The starting design was an 89-residue minibinder that laid its first two helices, and the loop between them, against a helix-turn-helix transcriptional regulator from Providencia. All structures and binding effects here were computed, and none should be taken as an experimental result.

Target sequence: MLEKEIIKKEITQRNKNLGEYIKIIRVKNKISTHEMAINLDITESHYIEYEHGGTSIYADHLITISKIFNININVFLNVYMKN

Starting binder: SKAVRELRKIISDFANIAISLIKKNGDKELISYFLDNMVYFGNHPDPLIRQQAAKSLRKAMRIVPSLRKSIQKIIASLEKKYGPIPDND

On the binder's first helix, Ile10, Phe14, Ile17 and Leu21 covered a largely hydrophobic stretch of the target that included Ala59, Ile63, Ile73, Leu77 and Met81. On its second helix, Tyr33, Asn37, Tyr40 and Phe41 followed the target from Ser56 to Asp60, where a loop runs into a helix. Salt bridges joined binder Glu6 to target Lys67, and binder Asp27 and Glu29 to target Arg14. Each mutant was made by editing the incumbent, meaning the best binder so far.

Once Y40Q was introduced, the predicted interaction weakened sharply. Binder Tyr40 had rested against target Tyr58, and with glutamine there the binder could not be placed reliably. A flexible amide was probably a poor substitute for the broad face of an aromatic ring.

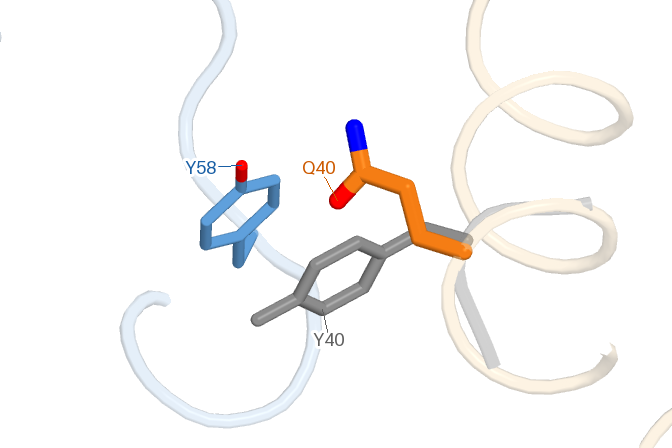
Y40Q beside target Tyr58, with the old side chain in gray, the new one in orange and the target in blue. In every panel, a dashed line is a polar contact in that particular model; the text goes by what most predictions agree on, which may be fewer bonds.

The modelled interaction between the target and the N37V/Y40W mutant suffered badly, and no dependable binding mode emerged. Binder Asn37 had hydrogen-bonded to the backbone of target Ala59, which a valine side chain cannot do. Tryptophan kept position 40 aromatic but added bulk, so either edit could have been responsible.

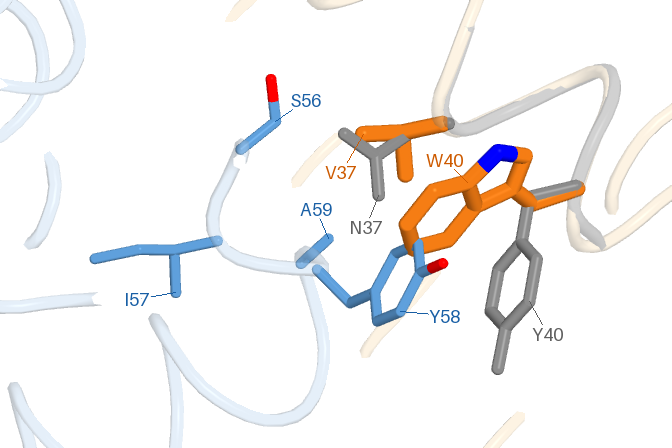
N37V/Y40W laid onto the earlier design's pose, with target Ser56, Ile57, Tyr58 and Ala59.

The computed binding call for I17V/Y40M was a large loss. Binder Val17 still reached target Asn74 and Leu77 but no longer Ile73, while Met40 lay against target Asp60 instead of Tyr58. The binder also lost its Glu6 salt bridge and the contact from Phe41 to target Ala59. Removing the ring at 40 was a plausible cause, though the edits were not separated.

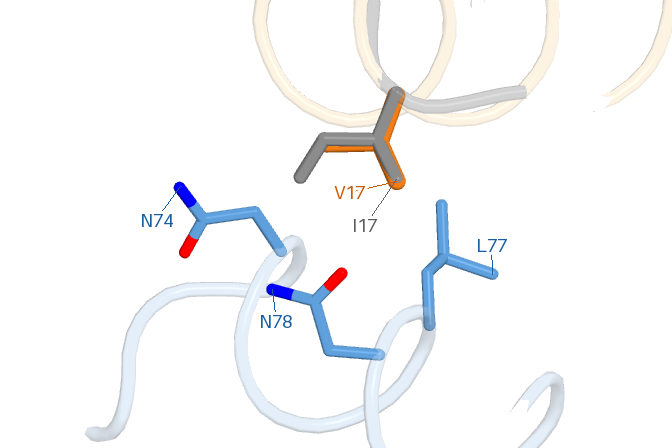
I17V near target Asn74, Leu77 and Asn78, with the old binder laid onto the new pose.

Introducing N37I was predicted to lower binding severely, and left the binder's placement uncertain. Isoleucine is close to asparagine in size, but it is branched near the main chain and has no polar group to offer the backbone of target Ala59. This single edit suggested that the hydrogen bond mattered.

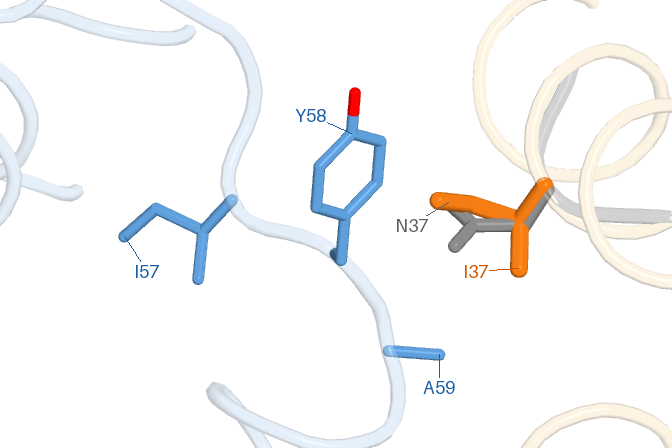
N37I superimposed on the earlier design's pose, beside target Ile57, Tyr58 and Ala59.

With L21F/Y40Q in place, the computed interaction became far weaker, with no trustworthy arrangement of the two chains. Binder Leu21 had sat against target Leu77 and Met81. Since Y40Q had been very damaging alone, this mutant said little about whether phenylalanine could fit there.

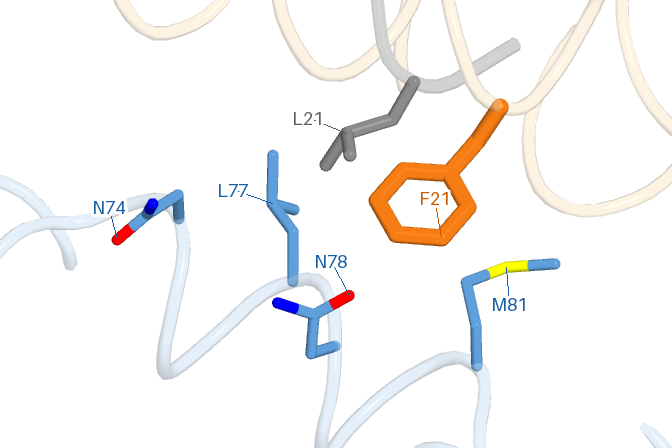
L21F among target Asn74, Leu77, Asn78 and Met81.

Predicted binding of the M38L/F41K mutant suffered heavily, and its position on the target was unresolved. Binder Met38 had made no consistent target contact, whereas Phe41 had covered target Ala59 and Asp60. That made the lost ring the likelier culprit, even though lysine might look like a natural partner for an aspartate.

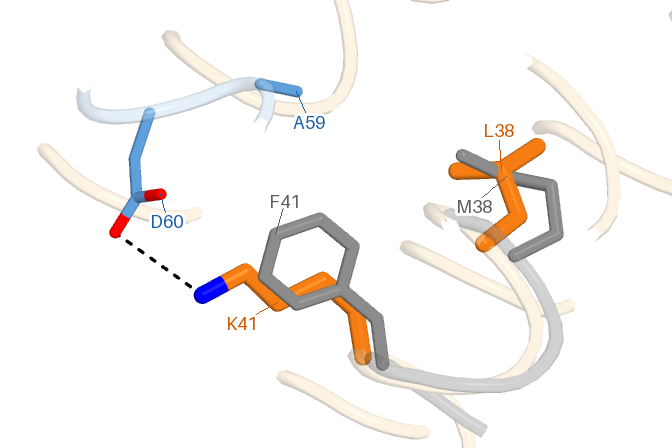
M38L/F41K with target Ala59 and Asp60.

For I17A, the predicted binding call was a large gain. Binder Ile17 had pressed against target Ile73, Asn74 and Leu77, which alanine only grazed. Binder Phe14 and Tyr33 both left target Leu77 and picked up target Ile63 and Leu62, respectively. My reading is that the bulky isoleucine had kept its neighbors from settling into a better fit. This mutant replaced the starting design as the incumbent.

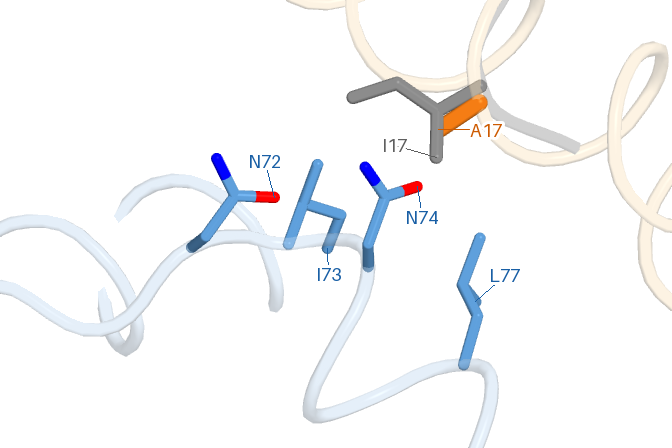
I17A facing target Asn72, Ile73, Asn74 and Leu77.

Adding D27G lowered the modelled binding. From the binder's loop, Asp27 had formed a salt bridge with target Arg14 and leaned on target Met81, and glycine kept neither contact. Those losses, perhaps together with a floppier loop, could explain the drop. The edit was not kept.

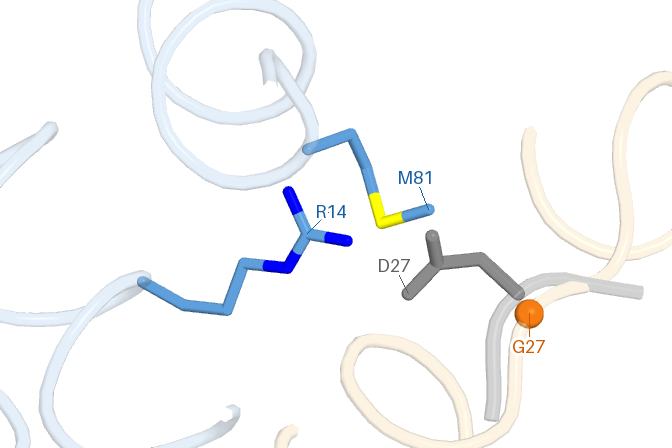
D27G with target Arg14 and Met81.

Once D13I/F41Y was introduced, the predicted interaction strengthened. Binder Asp13 had only brushed target Ile63, while isoleucine made a proper hydrophobic contact with it. Binder Tyr41 preserved the packing against target Ala59 and added hydrogen bonds to the backbone of Ala59 and Asp60 and to the Asp60 side chain. Binder Tyr33 lost touch with target Leu62. Either edit could have helped, and both joined I17A in the incumbent.

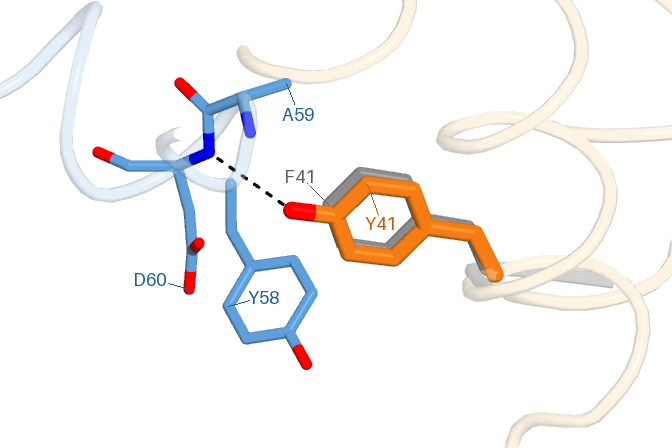
F41Y beside target Tyr58, Ala59 and Asp60.

When N37I was tried on this new incumbent, the computed interaction again suffered greatly. This time there was a structure to interpret: binder Ile37 lay against target Tyr58, and the hydrogen bond to the target's Ala59 backbone was gone. Binder Ile10 gained target Ala59, while binder Phe14 lost target Ile63. Hydrophobic contact apparently could not replace the polar one.

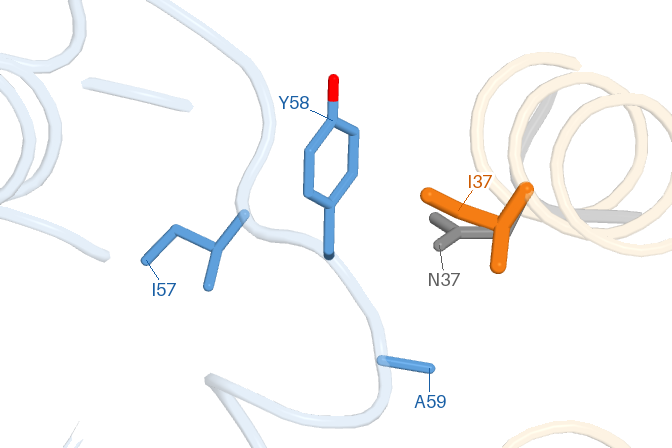
N37I next to target Ile57, Tyr58 and Ala59.

The modelled binding call for N25Y was essentially no change. Binder Asn25 had scarcely reached target Met81, whereas tyrosine rested on it, and binder Leu30 gained a contact with target Tyr80. The extra packing brought no evident benefit, so the incumbent stayed.

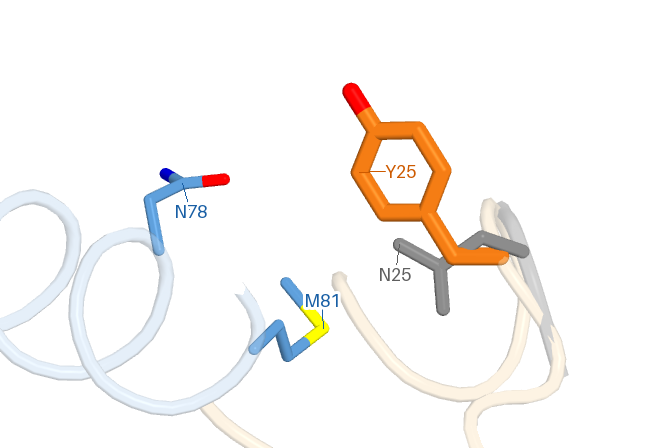
N25Y near target Asn78 and Met81.

Introducing L21Q/L30D was predicted to cut binding drastically, and no convincing complex emerged. Both binder leucines had touched target Met81, with Leu21 also covering target Leu77. Polar or charged groups would have to shed water to sit on that greasy surface, a likely reason for the loss, although each edit's share was unknown.

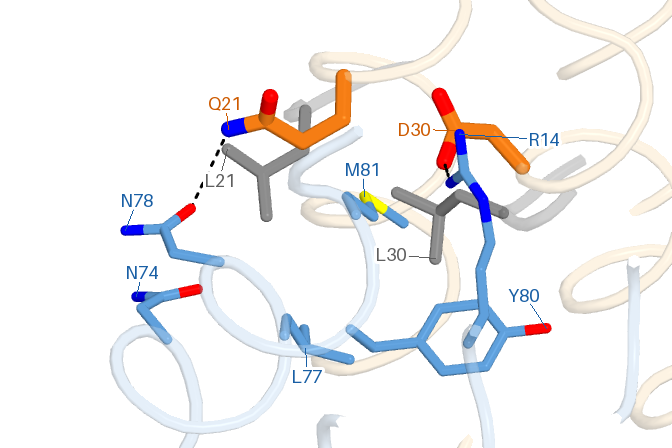
L21Q/L30D with target residues including Arg14, Leu77, Tyr80 and Met81.

After E29Q, the predicted interaction persisted much as before. Binder Glu29 had paired with target Arg14 but also sat near the like charge of target Glu10. Glutamine hydrogen-bonded to both and kept the packing against them and target Ile11. Losing an attraction and a repulsion together may have evened out, and the edit was not carried forward.

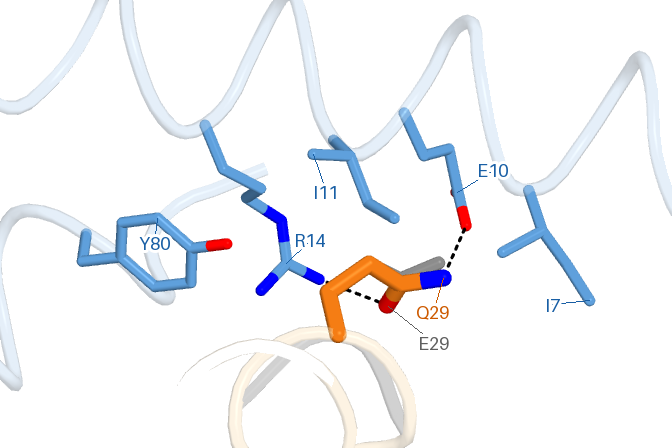
E29Q among target Ile7, Glu10, Ile11, Arg14 and Tyr80.

The computed interaction between the target and the I13L mutant was largely unaffected. Leucine made only glancing contact with target Ile63, where binder Ile13 had fitted more closely. Snug packing at this position therefore seemed dispensable, and the incumbent kept its isoleucine.

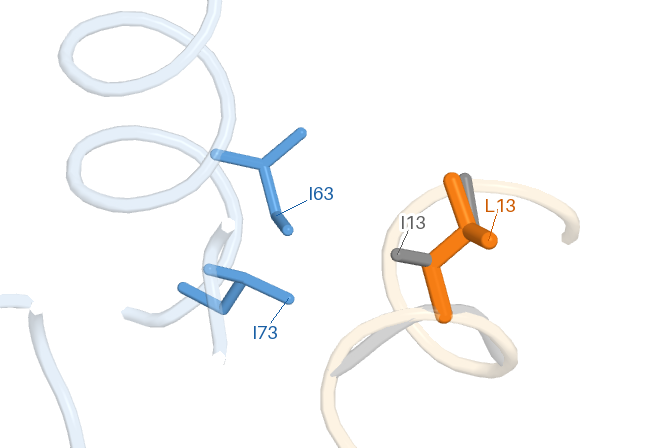
I13L opposite target Ile63 and Ile73.

The predicted binding call for I10L/E29W was a gain. Binder Leu10 met target Asp60 and Ile63, as isoleucine had. Binder Trp29 gave up the salt bridge and the nearby repulsion, and spread across target Glu10, Ile11 and Arg14 to reach Ile7. Elsewhere, binder Leu21 traded target Met81 for Asn74, binder Asp27 lost its salt bridge, and binder Tyr33 left target Ser56. Tryptophan made the more visible change, but neither edit had been tried alone. Both entered the incumbent.

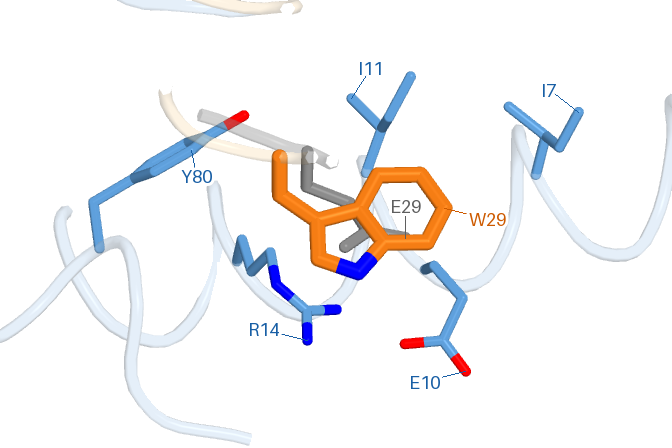
E29W with target Ile7, Glu10, Ile11, Arg14 and Tyr80.

Introducing F14Y left modelled binding about where it was. Either ring lay against target Ala59 and Ile63, and the added hydroxyl found no hydrogen-bond partner on the target, unlike the same substitution at binder position 41. Phenylalanine was retained.

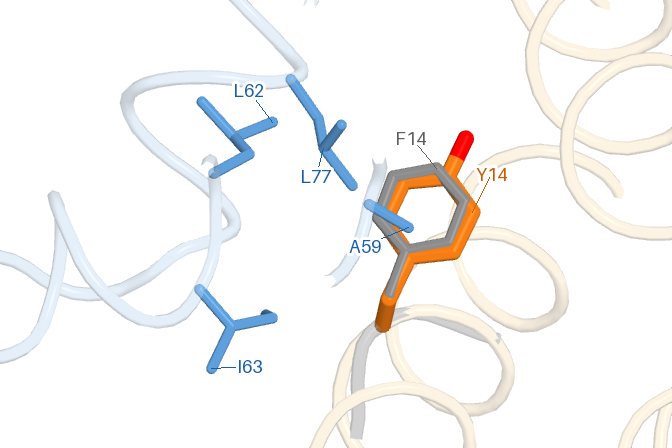
F14Y amid target Ala59, Leu62, Ile63 and Leu77.

Once W29D was introduced, the predicted interaction held roughly steady. Aspartate gave up target Ile7, Glu10 and Ile11 but formed a salt bridge with Arg14, as binder Asp27 did once more. Binder Leu21 returned from target Asn74 to Met81, and binder Phe14 gained target Leu62. Charge pairing may have compensated for the lost packing, or the earlier gain may have owed more to I10L than its contacts suggested. The incumbent kept Trp29.

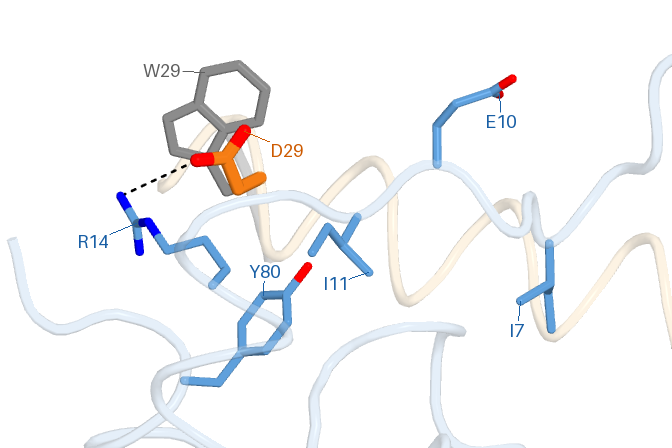
W29D facing target Ile7, Glu10, Ile11, Arg14 and Tyr80.

Computed binding of the N25M mutant was practically unaffected. Methionine settled against target Met81, which asparagine had only skimmed, and binder Leu21 regained that residue too. As with tyrosine here, more contact did not displace the incumbent.

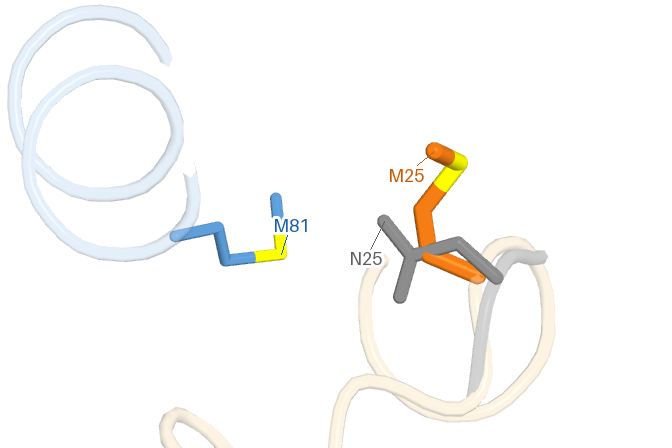
N25M beside target Met81.

The best design overall was I10L/D13I/I17A/E29W/F41Y, which had a confidently modelled interface and was predicted to bind far better than the start.

Final binder: SKAVRELRKLISIFANAAISLIKKNGDKWLISYFLDNMVYYGNHPDPLIRQQAAKSLRKAMRIVPSLRKSIQKIIASLEKKYGPIPDND

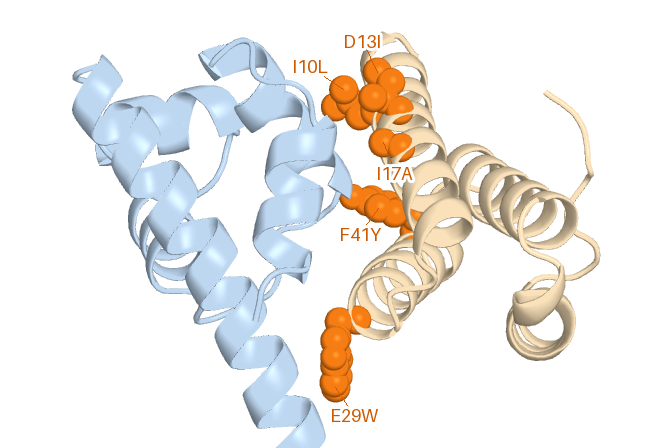
The whole final complex, with the target in pale blue, the binder in pale orange and side chains that differ from the start as orange spheres.

Against this target, the predictions favored a second binder helix that combined aromatic packing with hydrogen bonds to the target's backbone. Binder Tyr33 bonded to target Ile57, Asn37 to target Ala59, and Tyr41 to target Ala59 and Asp60, while binder Tyr40 rested on target Tyr58. On the first helix, they favored hydrophobic side chains at 10, 13 and 14 around target Ile63, and a small alanine at 17 opposite target Ile73. Binder leucines at 21 and 30 covered target Leu77 and Met81, and aspartate was preferred to glycine at 27, although its salt bridge did not survive into the best design.

Binder position 29 accepted acidic, amide or aromatic side chains, and enlarging position 25 bought nothing. The predictions argued most directly against a bulky isoleucine at 17, a hydrophobic replacement for Asn37 and the loss of the ring at 40. On the weaker evidence of paired edits, they also discouraged lysine at 41 and polar or charged residues at 21 and 30.